# Mutating an antibody Fv against a bacterial acyl carrier protein

Target, a bacterial acyl carrier protein: MSKKIFKTIELHGSKSGEISLCNLSNPYGIGSSDILSIGVALKKESGIDWKVHIPYENLKDLITALQEIEKNNT

Starting Fv: VH: QVQLVQSGAEVKKPGSSVKVSCKASGYNFNDFAYSWVRQAPGQGLEWIGGIDLEENKINYNAKFQGRVTITVDKSTTTAYMELSSLRSEDTAVYFCARSAPDSDFTLMAVWGQGTTVTVSS VL: DIQMTQSPSSLSASVGDRVTITCKASQSIGNWLAWYQQKPGKAPKFLIYAASNRDSGVPDRFSGSGSGTDFTLTISSLQPEDFATYFCQQNYSNSPTFGQGTKLEIK

In silico complex, binder last:
């Protein structure tokens, strides 16, 4: 499994926290499809505290849901 | 506070081996990946190999396969690179590097100061 | 191995100039490209990842662009401290490779 960073986003309200968006290759062994990893670090210099794996097949629906959440809460 | 400190300069004869150390401090050693990169005098950068401590994976540049061994000592938070059967063309500065957060060893965010290895008869 | 070719090999420019350095990969690498800065006698310094994202603390005069095989690093207003050699590096494969470097000299 290898990890390639697409982007990091400063974690609002933290001193040095971040959200990371990464591509994971071979997440379940050689030949498994790539997956999106979303990580959260409360202090980026210490490493990632939490990760979730999101299949790219779910990405469109997730984006749509997040846009609705943003609209209704901002 | 994040720091990689390497061992001192080495002068070696052809056919011998060298082992360079890279002491890490200021972060969780086991949560990152590490690479070794060398630079011959006046030349560019050449990746030697890397180790991912989170995934327990090692990969070597095929050019060095069979001559290089990358190890770690988790109790001293130190990475090592050993190069055997030294030749004059192995004369270079050897760097260790730590990965960016949430990355593998192919993205080298923090670098040690370098270790000069001179191979001469 | 994926070959990375930089151009130019060296250039001279004045403080305040806009400079562009190019990097070409021997095959498509998506956007998995990093840029490093190296001053004489020092270790490389991480600048840019994923072709266009600056590392924390990197001045915004540094920008990267490109995808596939063709990439650029641009310094929008050159400063005296930007005198250095710049390297591109693919991190598409598990065997990363660097460009040969571009030496930037300030007039």
């Amino acid at each position: 499994m290898s990890k390639k960073i697409f982007k990091t986003i400063e974690l609002h309200g933290s001193k040095s926290g971040e959200i990371s968006l990464c591509n994971l290759s071979n997440p379940y062994g050689i030949g498994s499809s790539d997956i999106l990893s979303i990580g959260v670090a409360l202090k980026k210099e210490s490493g990632i505290d939490w990760k979730v794996h999101i299949p790219y097949e779910n990405l469109k629906d997730l984006i749509t849901a997040l846009q609705e959440i943003e609209k209704n809460n901002t | 506070q994040v720091q990689l400190v390497q061992s001192g300069a080495e002068v070696k004869k052809p056919g011998s081996s060298v082992k360079v150390s890279c002491k890490a401090s200021g972060y969780n050693f086991n949560d990152f990946a590490y690479s070794w990169v060398r630079q011959a005098p006046g030349q560019g950068l050449e990746w030697i190999g890397g180790i991912d401590l989170e995934e327990n994976k090692i990969n070597y540049n095929a050019k060095f396969q069979g001559r290089v061994t990358i190890t770690v000592d988790k109790s001293t938070t130190t990475a090592y690179m050993e190069l055997s059967s030294l030749r004059s063309e192995d004369t270079a500065v050897y760097f260790c590097a730590r990965s960016a957060p949430d990355s593998d060893f192919t993205l080298m965010a923090v670098w040690g100061q370098g270790t000069t290895v001179t191979v001469s008869s | 191995d994926i070959q990375m070719t930089q151009s130019p090999s060296s250039l001279s420019a004045s403080v305040g100039d806009r400079v562009t350095i190019t990097c070409k990969a021997s095959q498509s690498i998506g956007n998995w490209l990093a840029w490093y800065q190296q001053k004489p006698g020092k270790a490389p310094k991480f600048l840019i990842y994923a072709a266009s994202n600056r590392d924390s603390g990197v001045p915004d005069r540094f920008s990267g662009s490109g995808s596939g095989t063709d990439f650029t690093l641009t310094i929008s207003s050159l400063q005296p401290e930007d005198f250095a050699t710049y390297f591109c590096q693919q991190n598409y494969s598990n065997s990363p490779t660097f460009g040969q470097g571009t030496k930037l000299e300030i007039k």

Antibody residues are marked HC (heavy chain) or LC (light chain) and numbered sequentially along each chain; unmarked residues are the target's. All structures and binding outcomes were computed rather than measured, so they may be mistaken.

The site centred on the target's first strand, Ser2 to Thr8, with the light chain lying along it. Acidic heavy-chain residues paired with Lys3, Lys4 and Lys51, CDR-H3 reached across the sheet to Ser20 and Cys22, and CDR-H1 met Ser46 and Gly47. The starting Fv was the first reference, and mutations were carried forward only when a variant beat the current reference.

## The lysines and the helical edge

Trial 1 combined HC Glu54Leu in CDR-H2 with HC Asp104Phe in CDR-H3. The glutamate had formed salt bridges with Lys3 and Lys51, and the aspartate with Lys4. Predicted binding was greatly reduced, and no reliable pose emerged. Stripping the lysines of their charge partners probably hurt, although the two mutations' shares could not be separated.

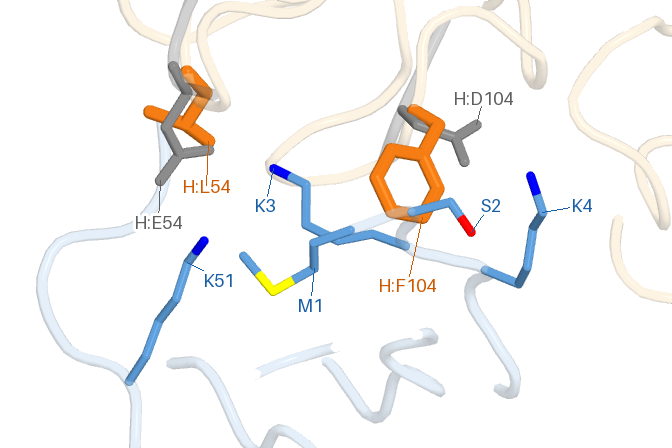
HC Glu54Leu and HC Asp104Phe are overlaid on the reference pose near Lys3, Lys4 and Lys51, with old side chains gray, new ones orange and target residues blue. Only one of the repeated predictions is pictured each time, with dashes for its possible hydrogen bonds; some don't hold up in repeat predictions, and the text doesn't count them.

Trial 2, HC Phe32Arg, replaced a CDR-H1 ring that rested against Ser46 and Gly47. It was predicted to be essentially harmless, and the reference stayed. The arginine hydrogen-bonded to the Glu45 backbone, while HC Asp102 lost its packing against Ser20. The new bond may have offset the lost packing.

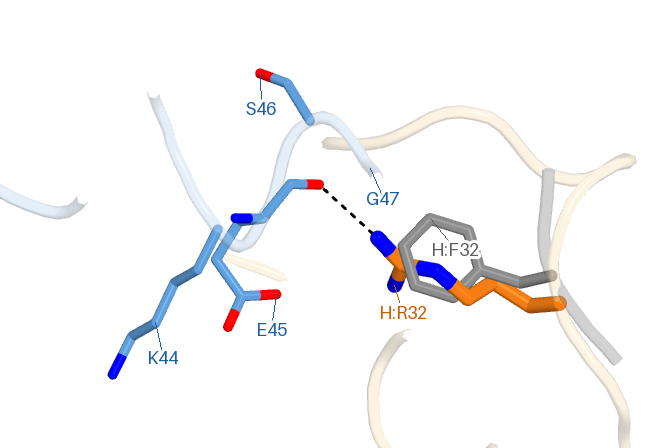
HC Phe32Arg is shown beside Glu45, Ser46 and Gly47.

## CDR-H3 along the first strand

Trial 3 tested HC Asp104Tyr, changing the salt-bridge partner of Lys4. The variant was a far poorer predicted binder and could not be placed with confidence. A neutral ring presumably could not substitute for a compact carboxylate.

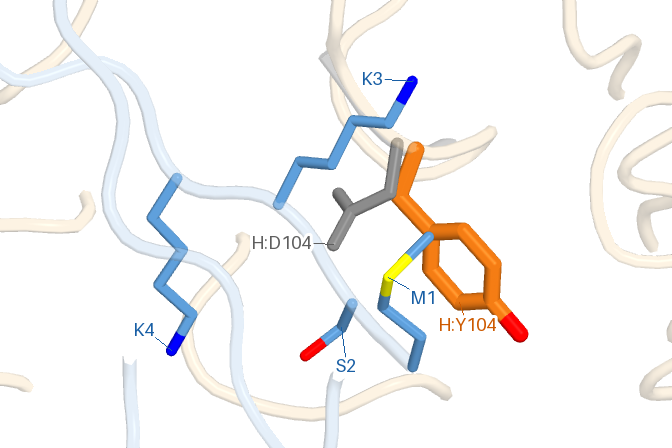
HC Asp104Tyr is shown with Met1 through Lys4.

In trial 4, HC Leu107Pro altered a residue that only grazed Ile5. It came out behind in the prediction, with an uncertain pose. So faint a contact hardly explained the loss; proline may have distorted the loop.

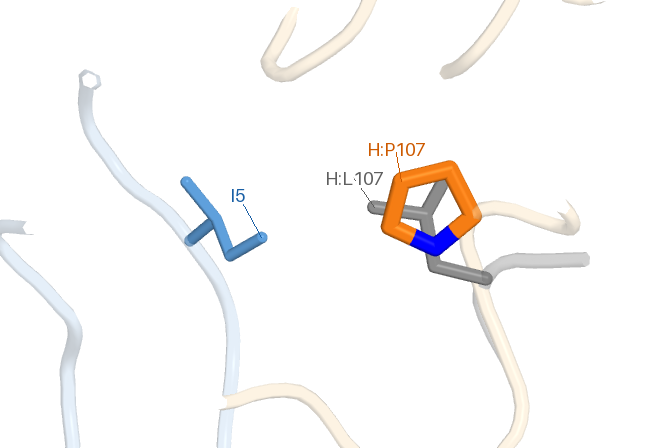
HC Leu107Pro is shown near Ile5.

Trial 5 paired HC Thr106Arg with LC Asn94Val in CDR-L3. The threonine had hydrogen-bonded to Lys4, and the asparagine had just brushed Ser2. This variant was expected to be a much weaker binder, and its placement was unresolved. Arginine might have repelled Lys4, but the valine could also have contributed.

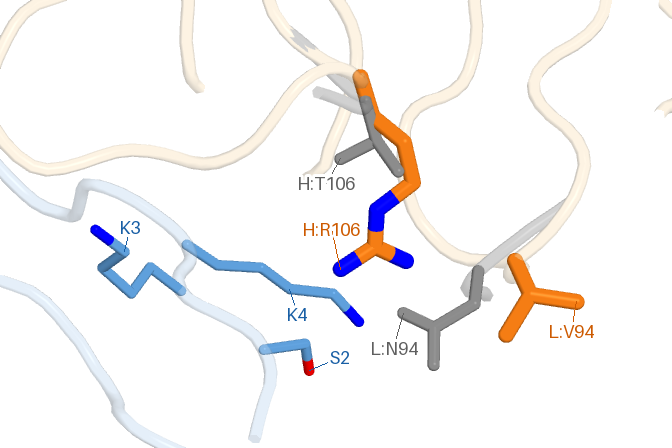
HC Thr106Arg and LC Asn94Val appear with Ser2, Lys3 and Lys4.

Trial 6 introduced HC Ser103Glu where the serine lay against Ile5. The mutation was predicted to be very harmful, leaving no trustworthy pose. Despite the nearby lysines, a long, charged side chain probably fitted badly against this hydrophobic spot.

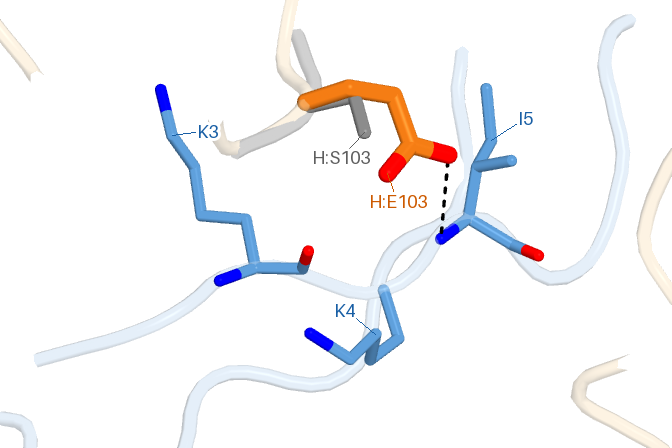
HC Ser103Glu appears with Lys3, Lys4 and Ile5.

Trial 7, HC Thr106Gln, revisited the threonine bonded to Lys4. Predicted binding was about unchanged, and the mutation was not kept. Glutamine found no lasting contact and the LC Asn91 backbone lost its bond to Lys4, while HC Lys57 gained one to the Met1 backbone. Those bonds to Lys4 therefore seemed dispensable or replaceable.

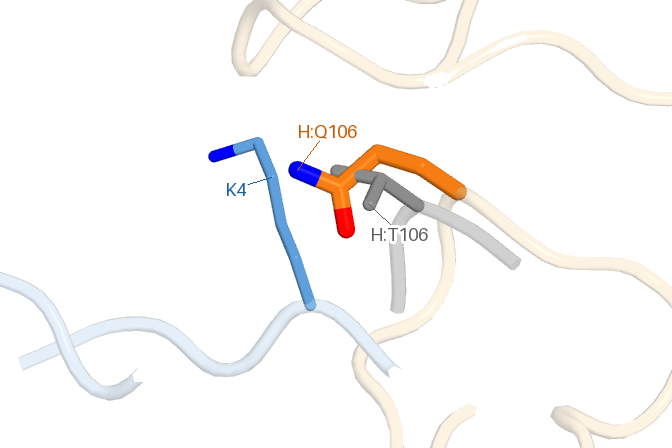
HC Thr106Gln is shown near Lys4.

Trial 8 made HC Asp104Trp at the aspartate paired with Lys4. It fell far behind in the prediction and gave no dependable pose. As with the other aromatics here, lost charge, added bulk or both were the likely cause.

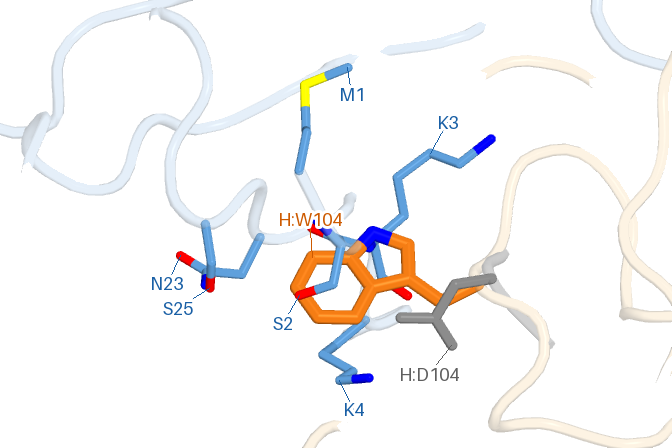
HC Asp104Trp is overlaid on the reference pose near Lys3, Lys4 and Asn23.

## The face of the sheet

Trial 9 combined HC Asp102Tyr and HC Ser103Pro. The aspartate had hydrogen-bonded to Ser20, touched Cys22 and Ile48, and paired with Lys51; the serine had contacted Ile5. The result was a better predicted binder and became the reference.

The tyrosine spread across Lys3, Ile5, Ser20, Cys22, Leu24, Gly39, Ile48 and Lys51, and both touched and hydrogen-bonded to Ser37. The proline only skimmed Lys3. Elsewhere, HC Asp52 gained a salt bridge to Lys3, HC Glu55 settled against that lysine and HC Tyr27 met Glu45, while LC Asn91 lost its backbone bond to Lys4. Covering this largely nonpolar patch plausibly outweighed the lost Lys51 pairing, though proline may also have helped by shaping the loop.

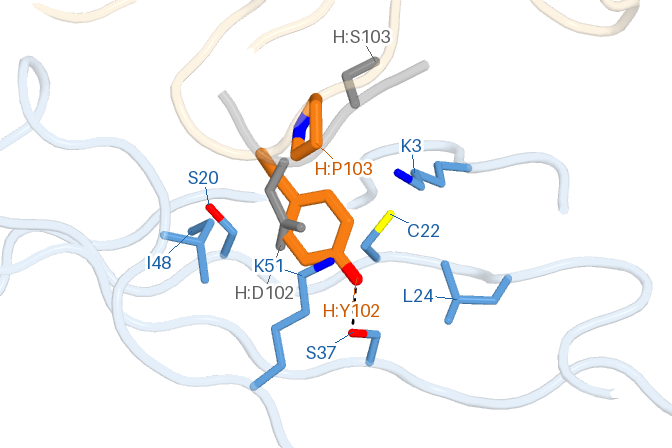
HC Asp102Tyr and HC Ser103Pro are shown with Lys3, Cys22, Leu24, Ser37 and Lys51.

Trial 10 joined HC Phe32Trp with HC Tyr102Phe. The original phenylalanine had touched Glu45, Ser46 and Gly47, and the tyrosine had covered the sheet and bonded to Ser37. Predicted binding dropped sharply, with no convincing pose. The missing hydroxyl, crowding by tryptophan, or both could have been responsible.

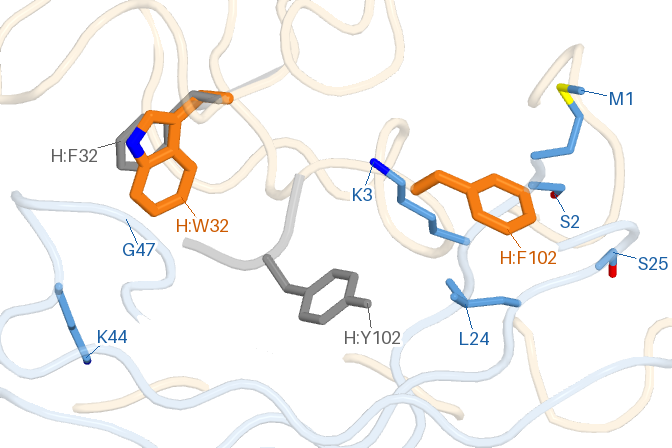
HC Phe32Trp and HC Tyr102Phe are overlaid on the reference pose near Lys3, Leu24, Lys44 and Gly47.

## CDR-H2 and Lys3

Trial 11, HC Glu55Asp, shortened a side chain that lay against Lys3 and formed a salt bridge with it. The variant came out ahead in the prediction and became the reference. The aspartate made only glancing contact with Met1 and Lys3, but HC Asp104 gained a hydrogen bond to the Ile5 backbone. The local contacts did not explain the gain; perhaps the shorter acid let neighbouring loops settle.

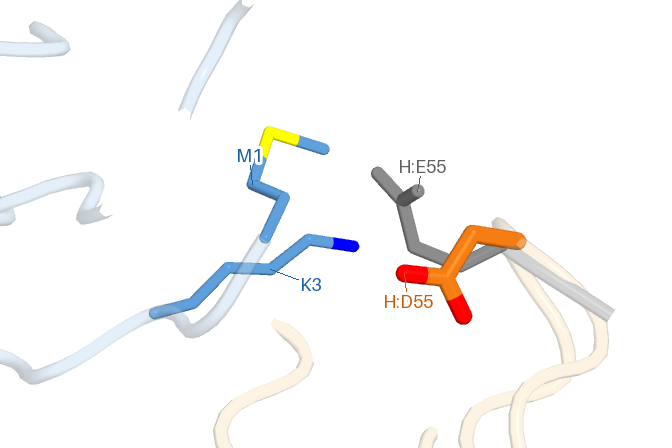
HC Glu55Asp is shown beside Met1 and Lys3.

Trial 12 put HC Asp55Leu at that same position, on the fringe of Met1 and Lys3. It was expected to be a far weaker binder, and no pose could be trusted. Since both acids had been accommodated, negative charge near Lys3 probably mattered even without close contact.

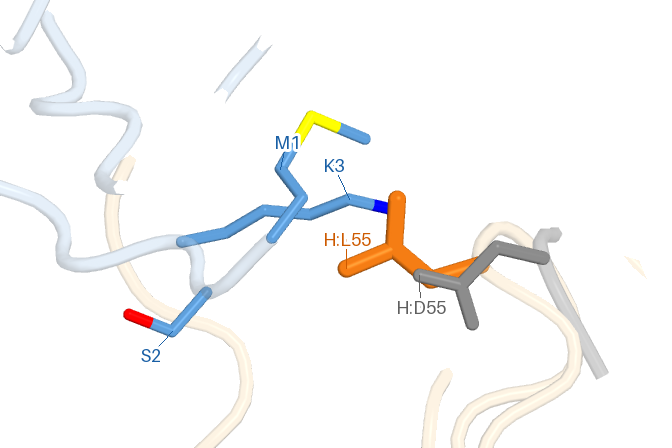
HC Asp55Leu is overlaid on the reference pose near Met1, Ser2 and Lys3.

Trial 13 combined HC Asp52Glu, at a salt bridge to Lys3, with HC Pro101Gln, at a CDR-H3 residue nestled against Glu18, Lys44 and Gly47. Together they were predicted to be very harmful, and the binding geometry was uncertain. The longer acid may have misplaced its charge, or losing proline may have loosened the loop.

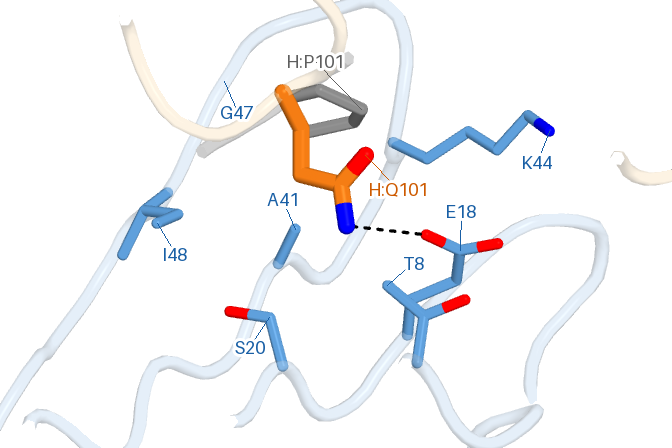
HC Pro101Gln is shown with Glu18, Lys44 and Gly47.

## Around Ile48

Trial 14 tested HC Asp31Lys in CDR-H1, where the aspartate had scarcely reached Ser46 and Gly47. Predicted binding was improved, making this the reference. Lysine lay against Ser46 and hydrogen-bonded to the Ile48 backbone, although LC Tyr49 lost its bond to the Thr8 side chain. Longer reach probably helped, and positive charge may have suited a segment containing Glu45 and Asp49.

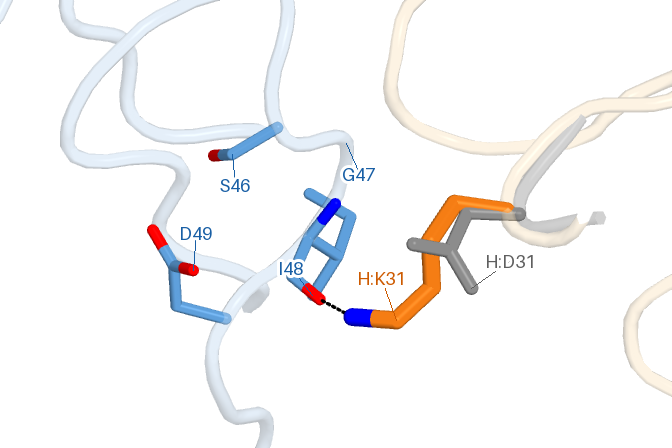
HC Asp31Lys is shown with Ser46 through Asp49.

Trial 15, HC Tyr102Leu, replaced the ring that covered the sheet, touched Ile48 and bonded to Ser37. The variant was a much poorer predicted binder. Leucine retained only Ile5 and Cys22, and HC Asp104 lost its packing and backbone bond with Ile5, though LC Tyr49 regained its Thr8 bond. Leucine apparently could neither span the patch nor supply a polar contact as aspartate and tyrosine had.

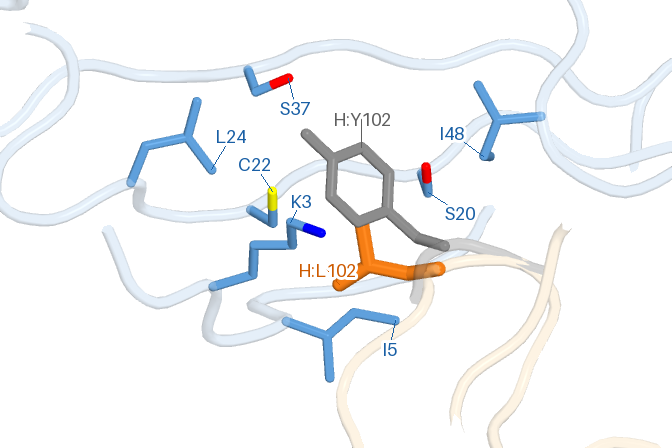
HC Tyr102Leu is shown with Ile5, Cys22, Leu24, Ser37 and Ile48.

## The whole interface

The best design came from trial 14 and carried HC Asp31Lys, HC Glu55Asp, HC Asp102Tyr and HC Ser103Pro. It was a far better predicted binder than the starting Fv, with a confidently modelled interface.

Its sequence: VH: QVQLVQSGAEVKKPGSSVKVSCKASGYNFNKFAYSWVRQAPGQGLEWIGGIDLEDNKINYNAKFQGRVTITVDKSTTTAYMELSSLRSEDTAVYFCARSAPYPDFTLMAVWGQGTTVTVSS VL: DIQMTQSPSSLSASVGDRVTITCKASQSIGNWLAWYQQKPGKAPKFLIYAASNRDSGVPDRFSGSGSGTDFTLTISSLQPEDFATYFCQQNYSNSPTFGQGTKLEIK

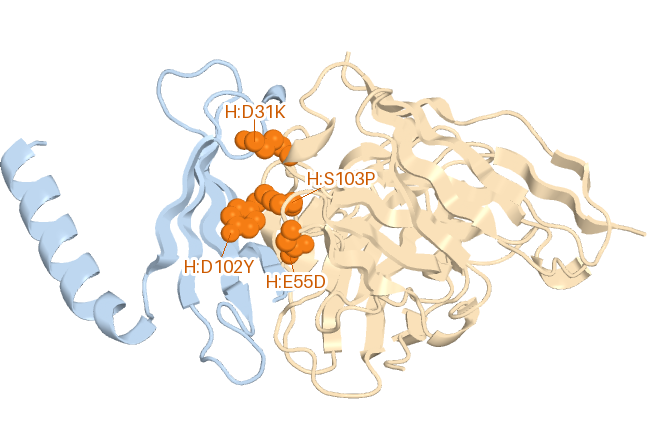
The final complex is shown with the target pale blue, the Fv pale orange and side chains that differ from the start as orange spheres.

The predictions favored tyrosine at HC 102, covering the sheet and bonding to Ser37, flanked by prolines whose individual contributions were not isolated. They also favored acids around the target's lysines: in the final model, HC Asp52, HC Glu54 and HC Asp55 all paired with Lys3, and HC Glu54 with Lys51 too. HC 104 suited a small acid, which began paired with Lys4 and ended bonded to the Ile5 backbone. Lysine at HC 31 reached the Ile48 backbone, while LC Trp32, LC Tyr49 and LC Asn53, never varied, lined the first strand.

HC Arg32 and HC Gln106 were tolerated in the starting background. The predictions argued against aromatics at HC 104, leucine at HC 55 or HC 102, glutamate at HC 103 and proline at HC 107.